# Side-chain replacements in a minibinder against a CPCC domain protein

The target was a cysteine-rich CPCC domain-containing protein from a Bacillota bacterium.

Target sequence: MDKKIKQVKPMLCPVCHKFYFTKLSEEEIEDGKTPNDLQCTCCGWFYDLEQFRNPNLEKQSNVMSLNEYKAWYKAKKRGNPKWEYDNEQPQKKEPHECPCCGEHTFPDALSHEICPVCGWEDSGFEEYPDDKMSISSLTLNQRKKLFIKQRKLFPGFSYSSCKKKNKVS

Starting binder sequence: SEEEARLREIDRVSAQAIRLLKAGRIDEAEAVVNAPADQSSPVYPALKYAVDYFRLAKKHGAPKEKLEERIGYIRQDVRRVRAALRQ

Here is the predicted structure of the unmutated complex.
């Protein structure tokens, strides 16, 4: 394992101003952590110098930009001034249509939900529609073809109706 | 405790795998993910999905910006799964 790890540029957490990011501990270095794994214990923000320098930059160490996270934190503290960070960053909603059938909207970019219409798992592999995961049975394009056949045989077909929970016309 | 040791192992594997994926060292990342004898945590399937994604992305010449965006989502996904284990 390469032990060369970029040093932390020390700075006060730009969100809450209550936590000082400092160097990685020896244990953290041994565990392979980098500066982008350091998390503020007061507000949950992960260290990220590029997001600090570019406060509208999204989807780096933090999915939200610095400006978005500041706004969320301020709203949290306004609603409850005694609020303390409890475990997870807020989930940023990124809805998108099922790439297989187009008839269902997933709530987030990597939801891991199974489309109730066609059975596609929201796994982020839609960019490579003719490739499959090492353990997957179907590519995206193969699942599209399967769904077309299913709707031809059963015009009201839905994946969830095959699980006995929904009626199919 | 033994639970703390298991959680530290999960954290170490996750951090090492993500660092290797970011560096383009995909086979090494896969080896790190597969090395622990106890594979029962759902973190390991999540990391294996990440390895599969990066292998395909490299095969198709994905731009660096796309890979960095994906690292952010993988970190969040692994952290979400990891946090659920403490419950």

All structures and binding outcomes described here were computed, and none was measured in an experiment.

## E to Q at position 69

Predicted binding after replacing E with Q at position 69 was about the same as for the starting design, which remained the running best. In the binder's fourth helix, E69 had lain against target K59 and formed a salt bridge with it. Q69 kept the contact without the charge pairing, and binder G72 gained a backbone hydrogen bond with target Q60. The salt bridge was apparently either dispensable or offset by the new bond.

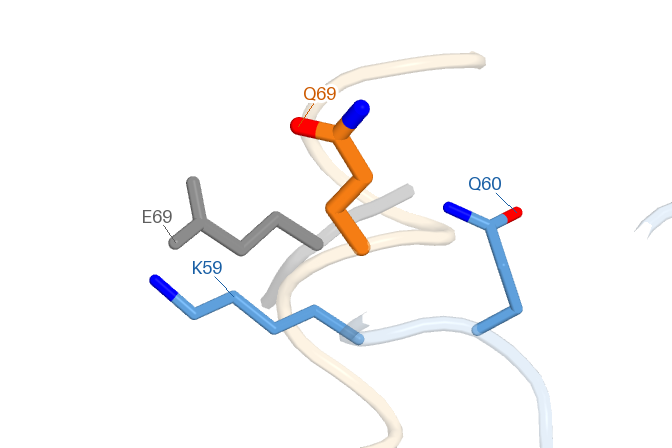
E to Q at binder position 69 beside target K59 and Q60, with the old side chain in gray, the new one in orange and target residues in blue. These views use one predicted model apiece and draw its polar contacts as dashes; the discussion ignores those that don't recur across predictions.

## L to E at position 56

The mutant with L to E at position 56 was expected to bind less avidly than the running best and was dropped. L56, in the third helix, had rested against target F125, Y128 and D131. E56 lost Y128 and placed its carboxylate close to that of D131. Repulsion between the acids, with poorer cover of the aromatic surface, probably accounted for the decline.

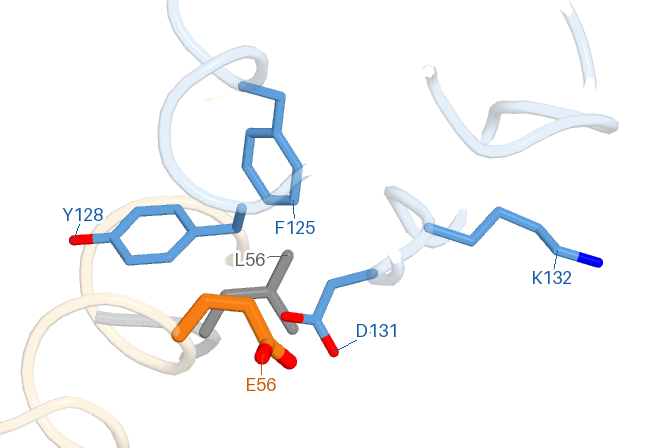
L to E at binder position 56, with target F125, Y128, D131 and K132.

## R to V at position 70

Carrying R to V at position 70, the design was modelled as a weaker binder than the running best, which was retained. From the fourth helix, R70 had lain along target L110 and hydrogen-bonded to the backbone of S123 and G124. V70 made no lasting contact with the target. Binder D52 also lost touch with target F125, binder L56 with target Y128, and binder Y73 lost its hydrogen bond to target K59. The long, polar arginine therefore seemed to steady the interface beyond its own site.

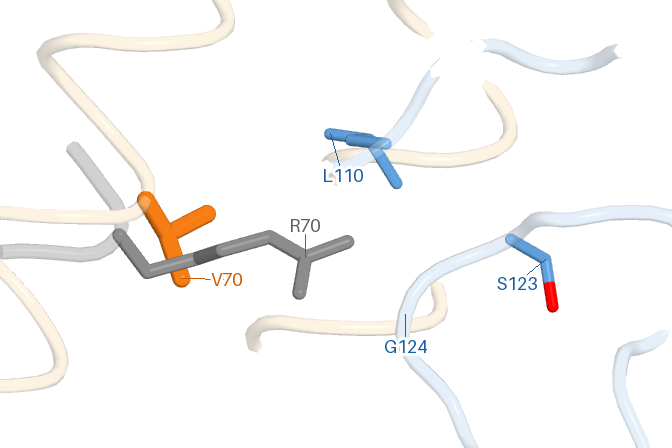
R to V at binder position 70, with target L110, S123 and G124.

## R to K at position 80

Next to the running best, the mutant with R to K at position 80 was predicted to bind about equally well, and it was not kept. R80, in the fourth helix, had only grazed target E88 and Q91, and K80 only grazed Q91. Elsewhere, binder R19 gained contact with target G32, binder R8 loosened its hold on target E27 and D31, and binder A57 left target Y128. A conservative replacement at so marginal a contact plausibly had little to disturb.

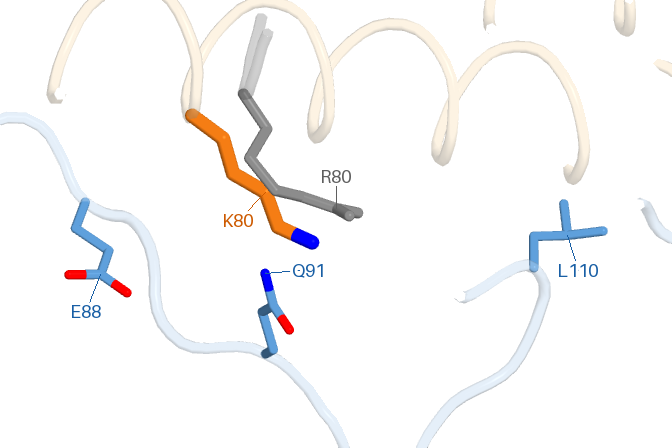
R to K at binder position 80, with target E88, Q91 and L110.

## R to K at position 8

Replacing R with K at position 8 had essentially no effect on predicted binding, and the running best stood. In the first helix, R8 had leaned against target E27 and formed salt bridges with E27 and D31. K8 retained only the bridge to E27. A positive charge near this acidic target helix appeared to suffice without the broader guanidinium group.

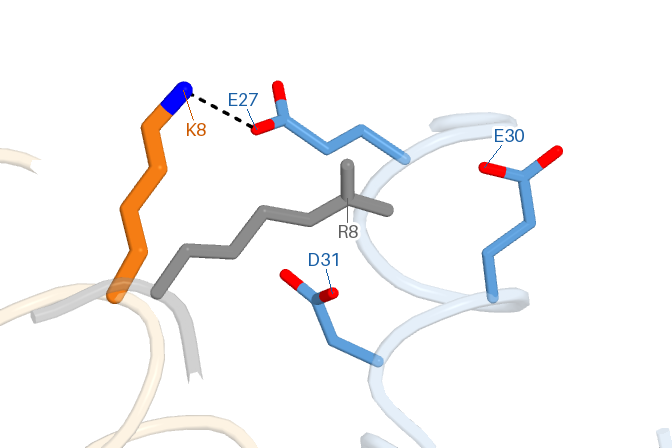
R to K at binder position 8, with target E27, E30 and D31.

## L to N at position 56

With L to N at position 56, the mutant bound about as well as the running best in the model and was not carried forward. Like leucine, N56 reached from the third helix to target F125, Y128 and D131. Set against the glutamate result, this suggested that the site tolerated a polar side chain of similar size, provided it was uncharged.

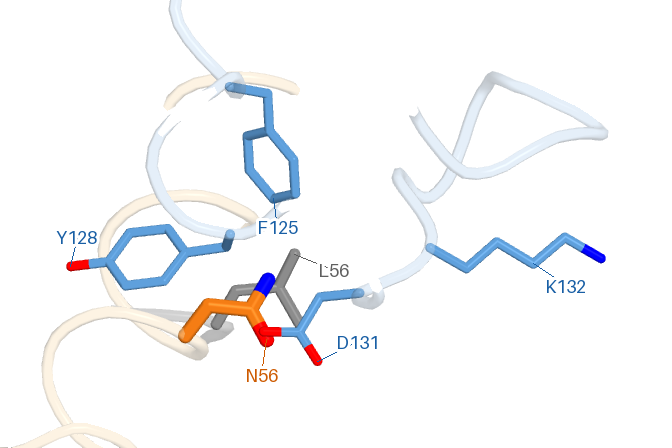
L to N at binder position 56, with target F125, Y128, D131 and K132.

## A to F at position 83

Computed binding after replacing A with F at position 83 was about the same, so alanine stayed. Near the end of the fourth helix, A83 had touched target N87, and F83 extended the contact to D86. These polar neighbours probably offered the ring little hydrophobic surface to bury.

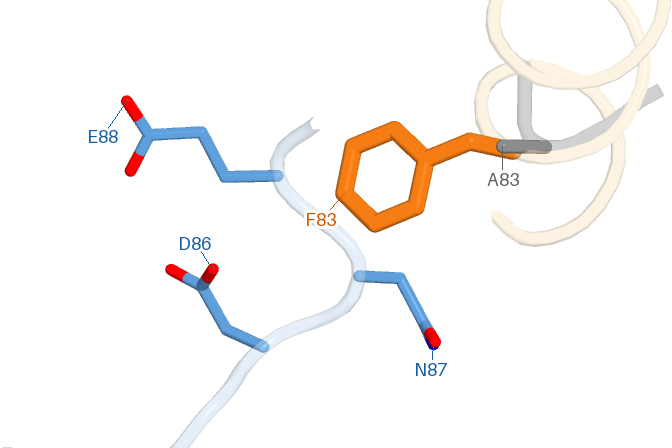
A to F at binder position 83, with target D86, N87 and E88.

## Q to M at position 76

The mutant with Q to M at position 76 was expected to bind much as the running best did and was set aside. Both Q76 and M76 reached from the fourth helix to target V63. Methionine found no new partner, and its greater hydrophobicity brought no evident benefit.

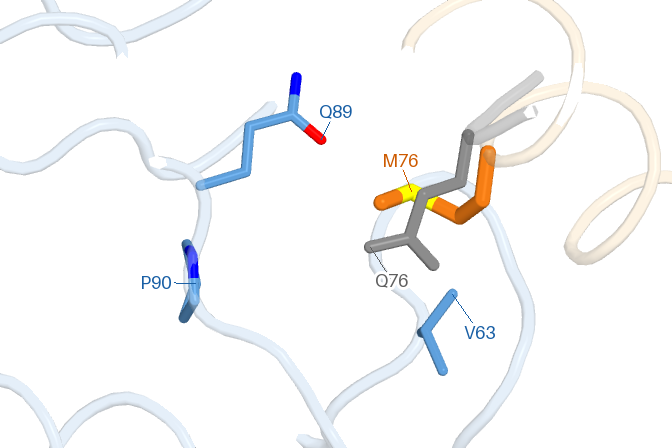
Q to M at binder position 76, with target V63, Q89 and P90.

## Y to K at position 49

Carrying Y to K at position 49, the design was modelled as a stronger binder and became the running best. In the third helix, Y49 had rested against target H112, M133 and I135. K49 gave up M133 but kept I135, hydrogen-bonded to H112 and S123, and formed a salt bridge with E121. Binder Y53 also gained packing against target E127, while binder A57 left target Y128. Lysine probably suited this mixed site because its aliphatic stem could lie against I135 while its amine engaged polar groups that tyrosine had left unpaired.

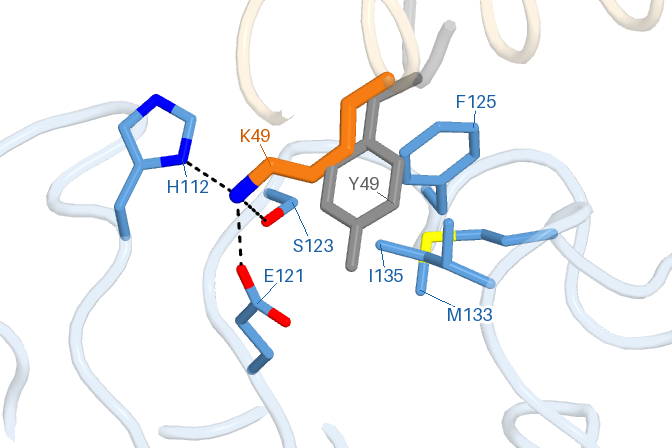
Y to K at binder position 49, with target H112, E121, S123, F125, M133 and I135.

## L to R at position 56

Next to the running best, now containing K49, the mutant with L to R at position 56 was predicted to bind worse and was discarded. R56 kept leucine's contacts with target F125, Y128 and D131, and added a salt bridge to D131 and a hydrogen bond to the K132 backbone. Binder R8 also gained contact with target D31. However, binder K49 lost its hydrogen bond to target H112, binder Y53 its packing against target E127, and binder R75 a salt bridge with target D37. Fitting the longer side chain may have shifted the binder at a cost exceeding the local gain.

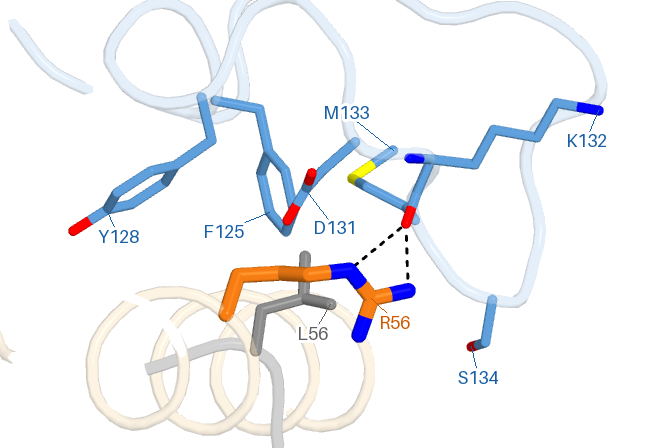
L to R at binder position 56, with target F125, Y128, D131, K132, M133 and S134.

## Q to E at position 76

Replacing Q with E at position 76 greatly reduced predicted binding, and the mutant was rejected. In the running best, Q76 hydrogen-bonded to target Q91. The mutant could not be placed reliably on the target, so its contacts offered no explanation. Because neutral methionine had been tolerated in the starting design, the negative charge was the likely cause.

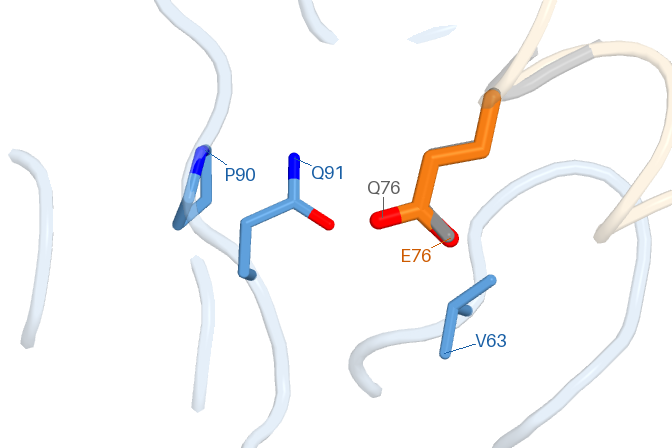
Q to E at binder position 76, with the mutant laid onto the earlier design's pose beside target V63, P90 and Q91.

## R to L at position 70

With R to L at position 70, the mutant bound far worse in the model and was dropped. L70 preserved neither arginine's contact with target L110 nor its hydrogen bonds to the S123 and G124 backbone. Binder D52 again lost target F125, and binder Y53 lost both its hydrogen bond and its packing with target E127. As with valine, a nonpolar side chain evidently could not substitute for arginine's reach and hydrogen-bond donors.

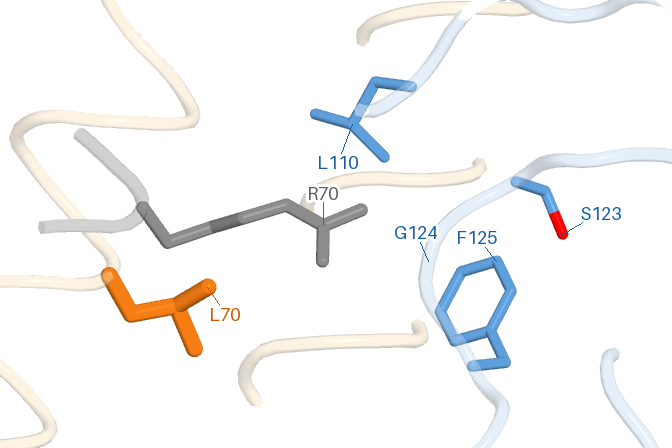
R to L at binder position 70, with target L110, S123, G124 and F125.

## Q to R at position 76

Predicted binding after replacing Q with R at position 76 was stronger, and this mutant, which retained K49, became the running best. In place of glutamine's hydrogen bond to target Q91, R76 lay against V63, formed a salt bridge with D108 and hydrogen-bonded to the backbone of A109 and L110. Binder R70 lost its bond to the target G124 backbone. A site lined by an acid and backbone carbonyls would account for the whole series, favoring arginine, tolerating neutral residues and repelling glutamate.

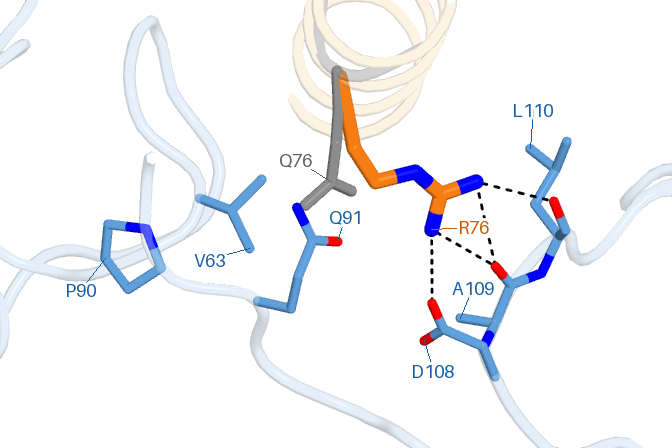
Q to R at binder position 76, with target V63, P90, Q91, D108, A109 and L110.

## D to A at position 52

The mutant with D to A at position 52 was expected to bind about as avidly as the running best and was not adopted. In the third helix, D52 had contacted target F125, M133 and S134, hydrogen-bonding to the side chain and backbone of S134. A52 touched only F125, and binder K49 lost target I135. The contacts did not explain why these losses cost so little, although the aspartate's bonds may only have repaid the cost of removing it from water.

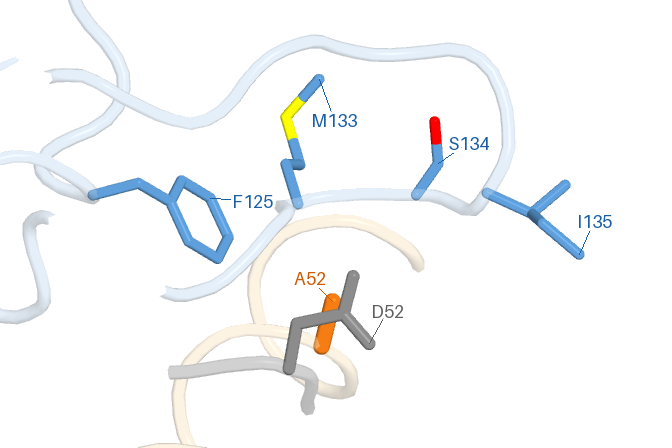
D to A at binder position 52, with target F125, M133, S134 and I135.

## R to Q at position 79

Carrying R to Q at position 79, the design was modelled as roughly equivalent in binding to the running best, which stood. In the fourth helix, R79 had lain against target F46 and hydrogen-bonded to the S61 backbone. Q79 kept F46 and bonded to target Q39 and Y85 instead. Binder R75 gained contact with target F46 and a bond to the N36 backbone, while binder Y73 gained target V63 but lost its bond to target K59. These exchanges appeared to balance.

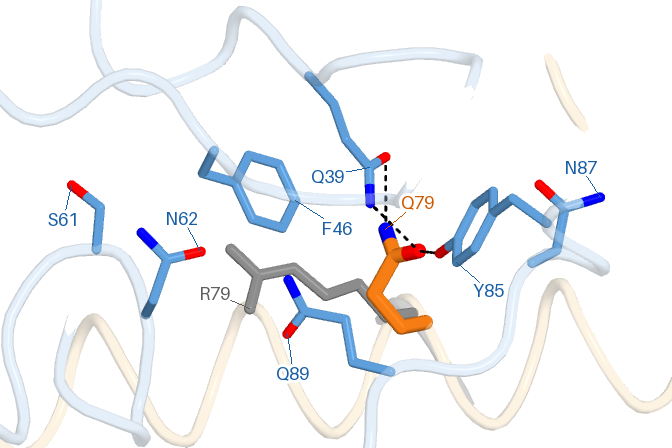
R to Q at binder position 79, with target Q39, F46, S61, N62, Y85, N87 and Q89.

## D to N at position 77

Next to the running best, the mutant with D to N at position 77 was predicted to bind worse and was not kept. From the fourth helix, both D77 and N77 hydrogen-bonded to target H112. In the mutant, however, binder K49 lost its bond to H112 and binder R76 its bond to the target L110 backbone. The aspartate's charge may have helped to position these basic side chains.

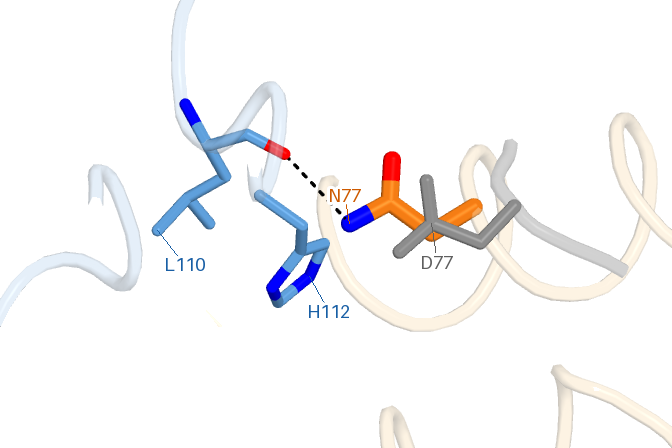
D to N at binder position 77, with target L110 and H112.

## The final design

The best design combined Y to K at position 49 with Q to R at position 76. It was predicted to bind far better than the starting design, with a confidently modelled interface.

Final binder sequence: SEEEARLREIDRVSAQAIRLLKAGRIDEAEAVVNAPADQSSPVYPALKKAVDYFRLAKKHGAPKEKLEERIGYIRRDVRRVRAALRQ

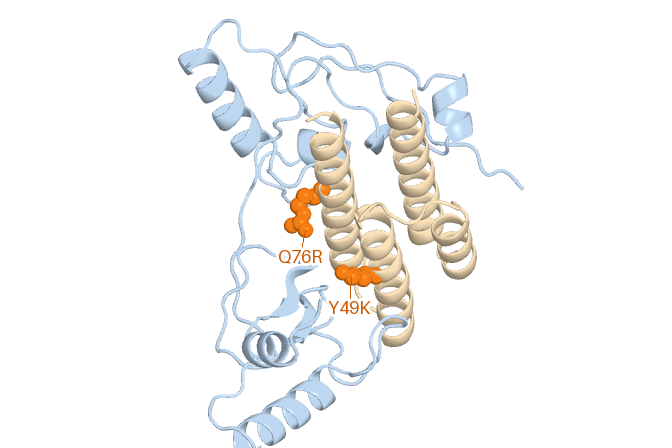
The final complex, with the target in pale blue, the binder in pale orange and the side chains that differ from the start as orange spheres.

## What the predictions favored against this target

The modelled interface rested mainly on the binder's third and fourth helices. The predictions favored long, basic side chains where they could reach target acids or backbone carbonyls: K49 at target E121 and H112, R76 at target D108, A109 and L110, and R70 at target S123. They also favored an acid at binder position 77, facing target H112, and a medium-sized, uncharged residue such as leucine or asparagine at position 56, against target F125 and Y128. Binder Y53 and Y73 made broad contacts but were never replaced, so their importance remained untested.

Binder positions 8, 52, 69, 79, 80 and 83 tolerated the replacements tried, without predicted gain. Position 80 was tested only early, however, and in the final design R80 engaged target Q91 and D108. The predictions argued against an acid at position 76, valine or leucine at 70, glutamate or arginine at 56, and removal of the charge at 77. A new salt bridge was not enough in itself, and seemed to help only when the surrounding contacts largely survived.